A tryptophan on a β-strand, close to a helix bearing leucine and valine side chains, is the landmark of this site. It belongs to the target, a ribosomal-protein-alanine N-acetyltransferase from Vibrionaceae, and the binder is a 63-residue miniprotein. All structures here are computed, and each outcome rests on a predicted interface rather than a measured affinity.

Target sequence: MQINLRKATESDMDFLFELRDLTMRKYLEQVGMPTSRENYEARIRYQFDCAQIIEFSGKRIGLLKATYSPEENIWKLVQIQIHPDYQGRGIGERIIKNLLGVVKETNATVQLSVIKSNPAQQLYSKLGFIRADELEQEFIMICKP

Starting binder: MKKKRDILLKIKEMEDGAFALIFYDDGKITNFNLYSTKEEAEEALEELKRELEAEGEYRVYED

Predicted starting complex, target first:
């Protein structure tokens, strides 16, 4: 299985719009968050310099956005999205395991937020994330790898 | 600018057989990329090194 991460560029924007709509619209609507193209663009462009395209055998299949905060020594897993045609293959798990493996030597905490109805919580728990806080619509989960 | 920032680029083989190109900025990991082969990671390292050095604000090292 050939999985690569490469830096996202402006040429990926149409792909990223489609990816967000396919992977997030359901959950955004459930909690009343905006789904307009303008809102998608704002979310995609948020910390875009940390956005990476997940490629499988040369095809764009997903997004990883993870950022490091040196003052807090925290890595934030801001977004991970896998195109539906490639879900259920352990790709997201493999990507997160690699993130955890890279940051292990830094003593950093890895943090994410997840909408409470999103079943991804089960994957994060399997990978060693635990609930650290609860917001109105999301859990904050952390892992110290 | 008072001095160039020190950047270290390191390739690490991960447990699943992927190769991470890890970016250290002043001793802290700030970024990584992932490649399926060592050759791809090495090519990416050389390209990134050229790009960073061309900007003139970085001094780039390899592990």
């Amino acid at each position: 299985m050939q999985i690569n991460l490469r830096k996202a560029t402006e040429s990926d924007m149409d792909f990223l719009f489609e990816l967000r709509d396919l992977t997030m619209r359901k959950y955004l609507e459930q909690v009343g968050m905006p789904t307009s193209r303008e809102n998608y663009e704002a979310r995609i462009r948020y910390q875009f310099d940390c956005a990476q395209i997940i490629e499988f055998s040369g095809k764009r299949i997903g997004l990883l956005k993870a950022t490091y905060s040196p003052e807090e020594n925290i890595w934030k897993l801001v977004q991970i999205q896998i195109h539906p045609d490639y879900q259920g293959r352990g790709i997201g798990e493999r990507i997160i395991k690699n993130l955890l493996g890279v940051v292990k030597e830094t003593n950093a905490t890895v943090q994410l937020s997840v909408i409470k109805s999103n079943p991804a919580q089960q994957l994060y728990s399997k990978l060693g994330f635990i609930r650290a806080d609860e917001l109105e619509q999301e859990f904050i989960m952390i892992c110290k790898p | 600018m008072k001095k160039k920032r020190d950047i270290l680029l390191k390739i690490k083989e991960m447990e699943d057989g992927a190769f991470a190109l890890i970016f250290y900025d002043d001793g802290k990991i700030t970024n990584f990329n992932l490649y399926s082969t060592k050759e791809e990671a090495e090519e990416a390292l050389e390209e990134l090194k050229r790009e960073l050095e061309a900007e003139g604000e970085y001094r780039v090292y390899e592990d």

The tryptophan is W75. The binder's third strand runs across the site, with I29 against W75, F32 against target L5, L99 and V102, and L34 pairing its backbone with target L5. Binder M14 and I22 meet the target helix, where binder D16 forms a salt bridge with R94. Substitutions always refer to the binder, and each candidate is built on and compared with the incumbent, the best design so far.

## Candidate 1

N33D+S36E is predicted to weaken binding greatly. On the third strand, D33 keeps the hydrogen bond to target Q52. In the following loop, E36 touches target M1 and Q2, but the backbone hydrogen bond to target N4 is gone. That loss or the added negative charge could be responsible, and the starting design remains the incumbent.

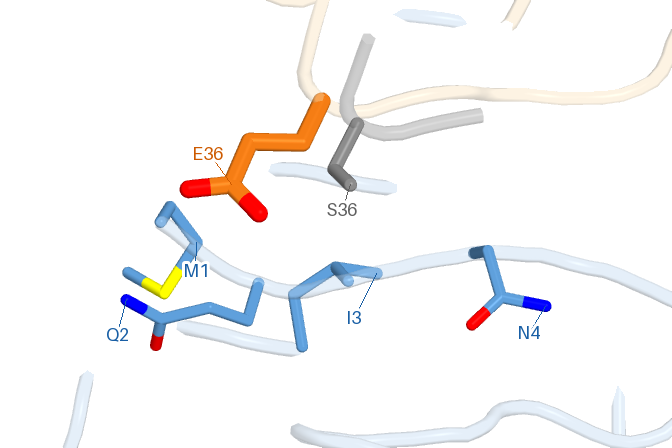
S36E beside target M1, Q2, I3 and N4, with the old side chain gray, the new one orange and target residues blue. In every panel, a dashed line is a polar contact in that particular model; the discussion ignores those that don't recur across predictions.

## Candidate 2

I29V+N31F is predicted to improve binding. The smaller valine preserves contact with target W75, V102 and T106 and adds a backbone hydrogen bond to W75, perhaps because the strand can settle closer. F31, like the asparagine before it, only grazes target Q52 and W75, while binder T30 now reaches target Y68. Both substitutions are carried forward, with the credit undivided.

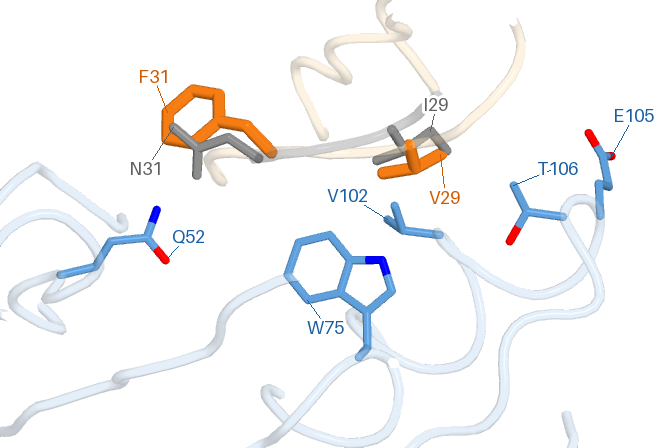
I29V and N31F with target Q52, W75, V102, E105 and T106.

## Candidate 3

With A18L+E40D, predicted binding is stronger. A18, on the second strand, has no lasting target contact, whereas leucine reaches target I3. In the binder's helix, D40 gives up the faint touch that glutamate makes with target N4. The new hydrophobic contact is a plausible source of the gain, and this pair joins the incumbent.

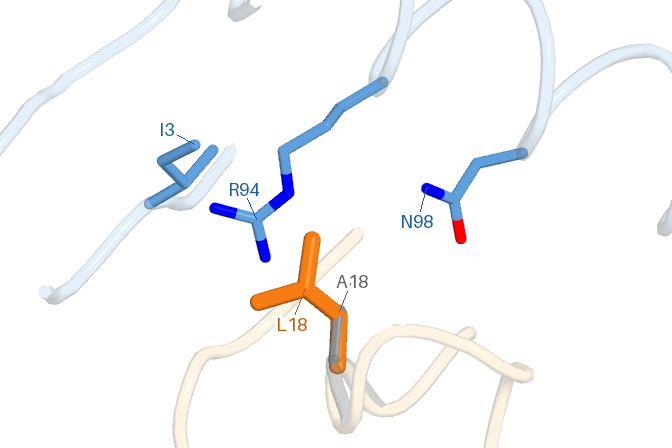
A18L near target I3, R94 and N98.

## Candidate 4

I22P+L34A+Y35H is predicted to bind far worse. A34 still pairs with the backbone of target L5 but no longer reaches target N98. P22 stays against target V102, though proline lacks the amide hydrogen that a strand normally uses for pairing. H35 gains a hydrogen bond to target N4, yet contacts with target G101, I3 and T106 disappear elsewhere. The spread of losses suggests a shifted fit.

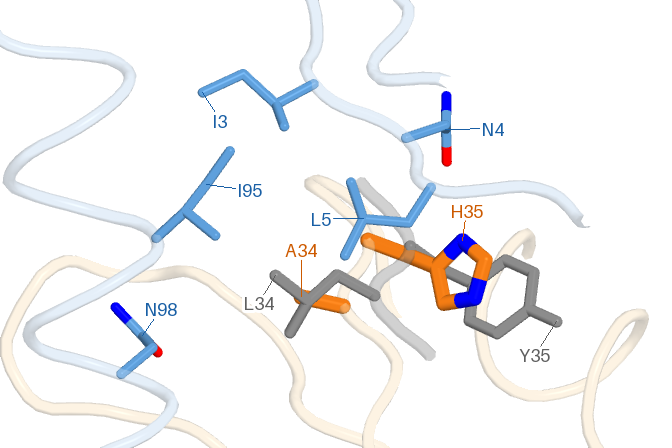
L34A and Y35H among target I3, N4, L5, I95 and N98.

## Candidate 5

D16W+F32L is predicted to impair binding severely. In the incumbent, loop residue D16 forms a salt bridge with target R94 and a hydrogen bond to N98, while F32 lies against target L99 and V102. The candidate cannot be placed reliably on the target, so its new contacts are unknown. Tryptophan cannot supply the lost negative charge, which offers one possible explanation.

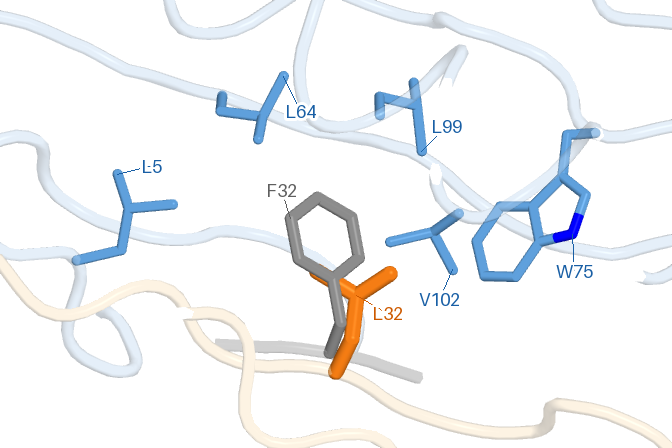
F32L with target L5, L64, W75, L99 and V102.

## Candidate 6

Predicted binding is much weaker with L18M+V29S. Methionine retains the contact with target I3 and extends to R94. Serine, however, only brushes target W75, V102 and T106, against which valine fits closely, and the backbone hydrogen bond to W75 goes too. A small polar side chain is probably a poor match for this largely nonpolar patch.

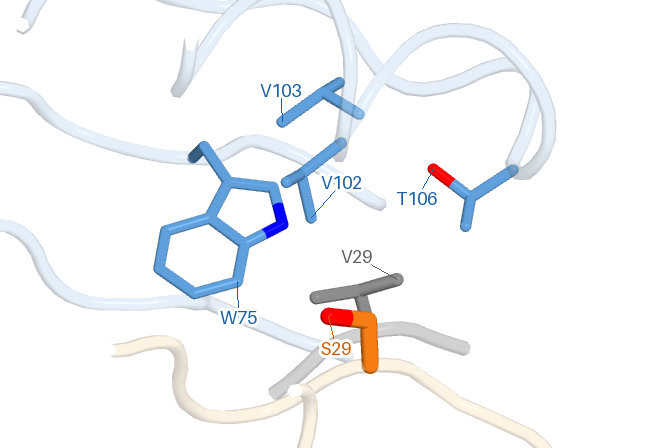
V29S facing target W75, V102, V103 and T106.

## Candidate 7

L18I+Y24F+N33K is predicted to diminish binding sharply. I18 trades target I3 for R94, and F24, on the second strand, moves from no steady contact to a faint one with target E105. The long lysine loses N33's hydrogen bond to target Q52 and its close contact with L5, which may be the larger cost. A new salt bridge from binder K12 to E105 does not rescue the candidate.

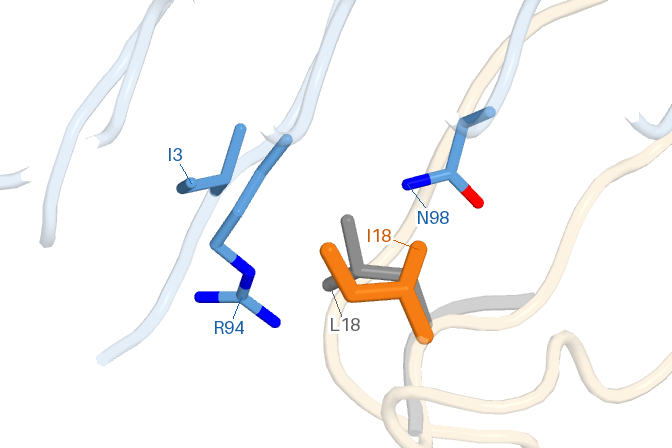
L18I near target I3, R94 and N98.

## Candidate 8

K12I+N33Q is predicted to bind worse. On the first strand, isoleucine cannot replace lysine's hydrogen bond to the backbone of target G101. Glutamine is just one methylene longer than asparagine, yet it loses the hydrogen bond to target Q52 and merely skims that residue, L5, R6 and K7. Binder L18 and V29 also lose side-chain contact with target I3 and W75, respectively.

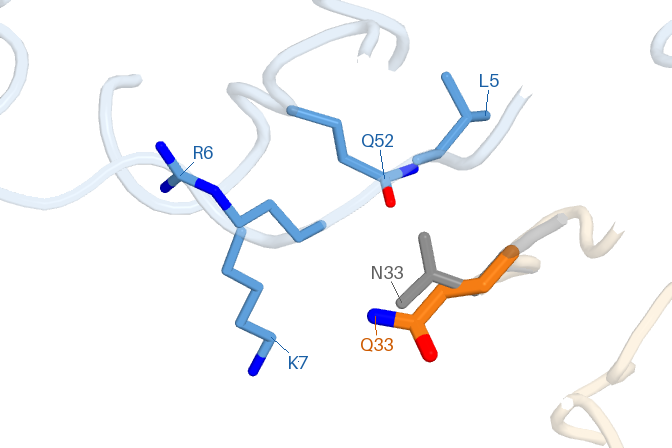
N33Q alongside target L5, R6, K7 and Q52.

## Candidate 9

K28R+F32W leaves predicted binding essentially unchanged. On the third strand, R28 keeps lysine's contact with target Y68 and adds a hydrogen bond to the backbone of P70. W32 spreads beyond target L99 and V102 to touch L5, L64, W75 and N98. The pocket appears to have room for a larger ring, but the broader contact brings no net gain, and neither substitution is kept.

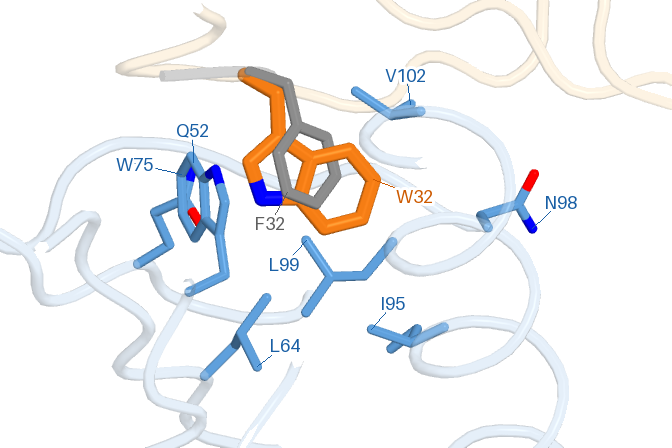
F32W among target Q52, L64, W75, I95, N98, L99 and V102.

## Candidate 10

T30Y+N33H is predicted to weaken binding. Tyrosine extends threonine's contact with target Y68 to include P70. Histidine rests against target Q52 without the hydrogen bond that asparagine makes, and it loses target L5. The extra aromatic surface at position 30 may be no compensation for a poorer fit at 33.

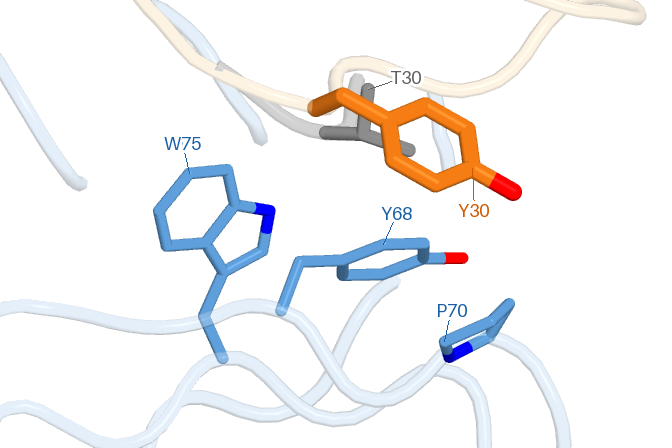
T30Y with target Y68, P70 and W75.

## Candidate 11

K28R+N33S+L45R is predicted to boost binding. Serine gives up contact with target L5 but preserves the hydrogen bond to Q52. R28 lies against target Y68 as lysine does, and helix position 45 stays away from the target. Binder F31 now meets Q52, F32 meets W75 and S36 recovers its backbone hydrogen bond to N4, although binder K12 loses its bond to G101.

The small serine may let the strand sit more snugly, but its effect is not isolated. All three substitutions enter the incumbent.

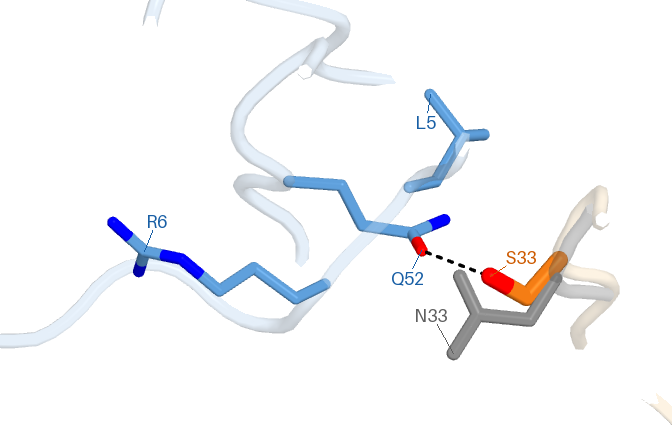
N33S beside target L5, R6 and Q52.

## Candidate 12

With F32V+Y35F, predicted binding stays about the same. Valine keeps the backbone hydrogen bond to target Q52 and still reaches W75, L99 and V102, while F35 turns tyrosine's glancing contact with target N4 into a firmer one. The incumbent stands. Position 32 seems not to need a ring, which points toward D16W as the likelier problem in candidate 5.

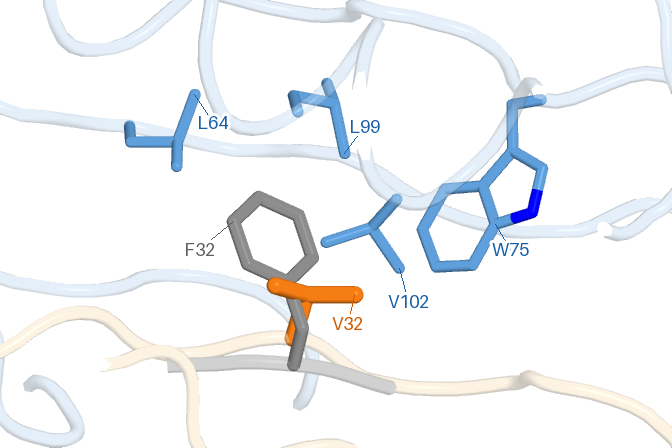
F32V facing target L64, W75, L99 and V102.

## Candidate 13

T30V+S33W is predicted to impair binding. Valine is close to threonine in shape and maintains contact with target Y68. Tryptophan forfeits serine's hydrogen bond to target Q52 and makes only marginal contact with Q52 and L5. As with lysine, glutamine and histidine, a larger side chain at 33 accompanies a lost bond and weaker predicted binding.

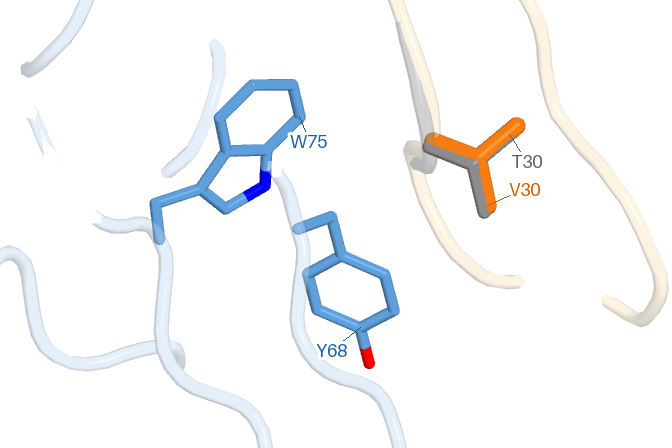
T30V next to target Y68 and W75.

## Candidate 14

Predicted binding is far weaker for K12R+F31H+L34H. R12 gains a hydrogen bond to the backbone of target G101 and a salt bridge with E105. H31, however, loses phenylalanine's contact with target Q52, and binder S33 loses its hydrogen bond there. H34 keeps the backbone pairing and both of leucine's neighbors, target L5 and N98. Its contacts reveal no defect, but burying a polar ring beside L5 could be costly.

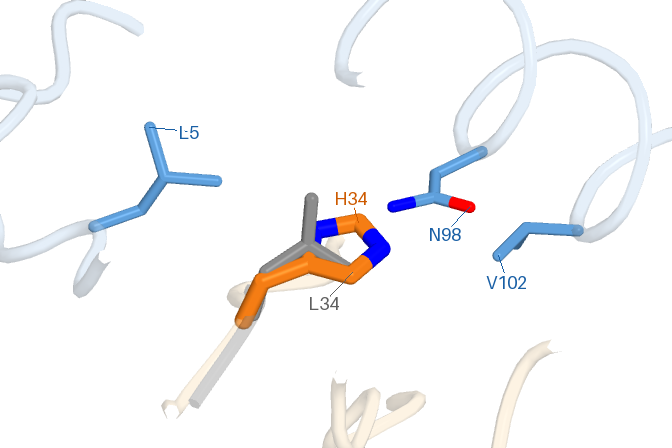
L34H with target L5, N98 and V102.

## Candidate 15

R5Q+I7V+E15D makes no appreciable difference to predicted binding. Binder positions 5 and 7, on the first strand, and 15, in the following loop, have no steady target contact before or after. Binder V29 regains contact with target V102, but these peripheral substitutions offer no advantage and are not kept.

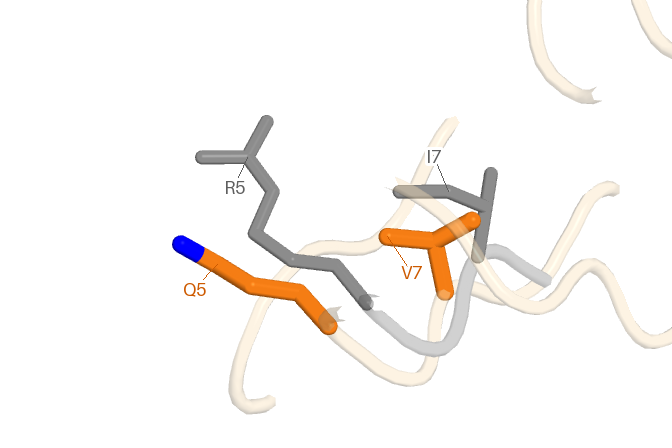
R5Q and I7V, with no target residue close enough to be drawn.

## Candidate 16

A20G+L34Y is predicted to bind much worse. Glycine removes a faint contact with target V102 and may loosen the second strand. Y34 keeps leucine's contacts and adds hydrogen bonds to the backbone of target N98 and L99. Meanwhile, binder M14 loses target G101 and binder F32 loses V102, suggesting that the bulky ring displaces its neighbors from the helix.

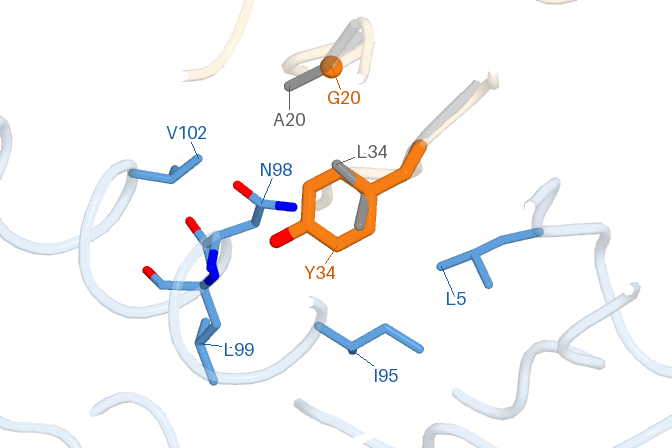
L34Y and A20G with target L5, I95, N98, L99 and V102.

## Candidate 17

K12R+F32M+Y35M is predicted to bind about as well as the incumbent, which is retained. R12 again bonds to target G101 and E105, where lysine only brushes G101. M32 keeps target L99 and V102 but loses W75, and M35 settles against target N4. Since K12R is tolerated here, the two histidines become the likelier cause of the decline in candidate 14.

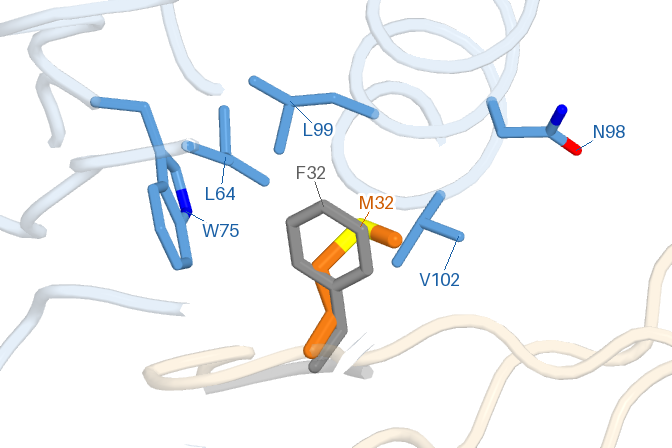
F32M among target L64, W75, N98, L99 and V102.

## What the target wants

The best design overall is candidate 11, which carries A18L+K28R+I29V+N31F+N33S+E40D+L45R. It is predicted to bind far better than the starting design, with a confidently modelled interface.

Final binder: MKKKRDILLKIKEMEDGLFALIFYDDGRVTFFSLYSTKEDAEEAREELKRELEAEGEYRVYED

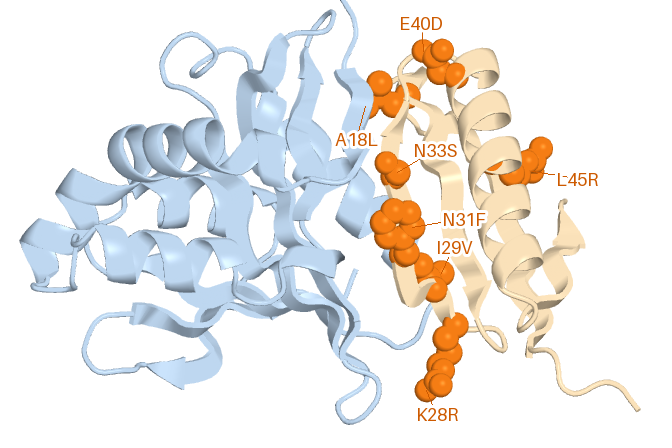
The final complex, with the target pale blue, the binder pale orange and side chains that differ from the start as orange spheres.

The predictions favor an interface carried by the binder's third strand, with backbone hydrogen bonds from positions 29, 32, 34 and 36 to target W75, Q52, L5 and the I3–N4 segment. Position 29 suits a compact hydrophobe such as valine. Position 32 accepts nonpolar side chains of varied size against target L99 and V102, with tryptophan, valine and methionine all tolerated. Position 33 suits a small, neutral hydrogen-bonding partner for target Q52, such as serine or asparagine, and position 34 favors leucine.

Around this core, the favored design places R28 and T30 against target Y68, F31 against Q52, and M14 and I22 against the target helix. Binder D16 supplies a negative charge for target R94, which binder L18 also touches in the final model.

The predictions argue against serine at 29, bulk or charge at 33, alanine or a polar ring at 34, and loss of the aspartate at 16. Each caution is an inference from substitutions made in combination. Extra contacts at positions 12, 32 and 35 bring no clear predicted gain, so preserving the close fit of the strand appears to matter more than enlarging the interface.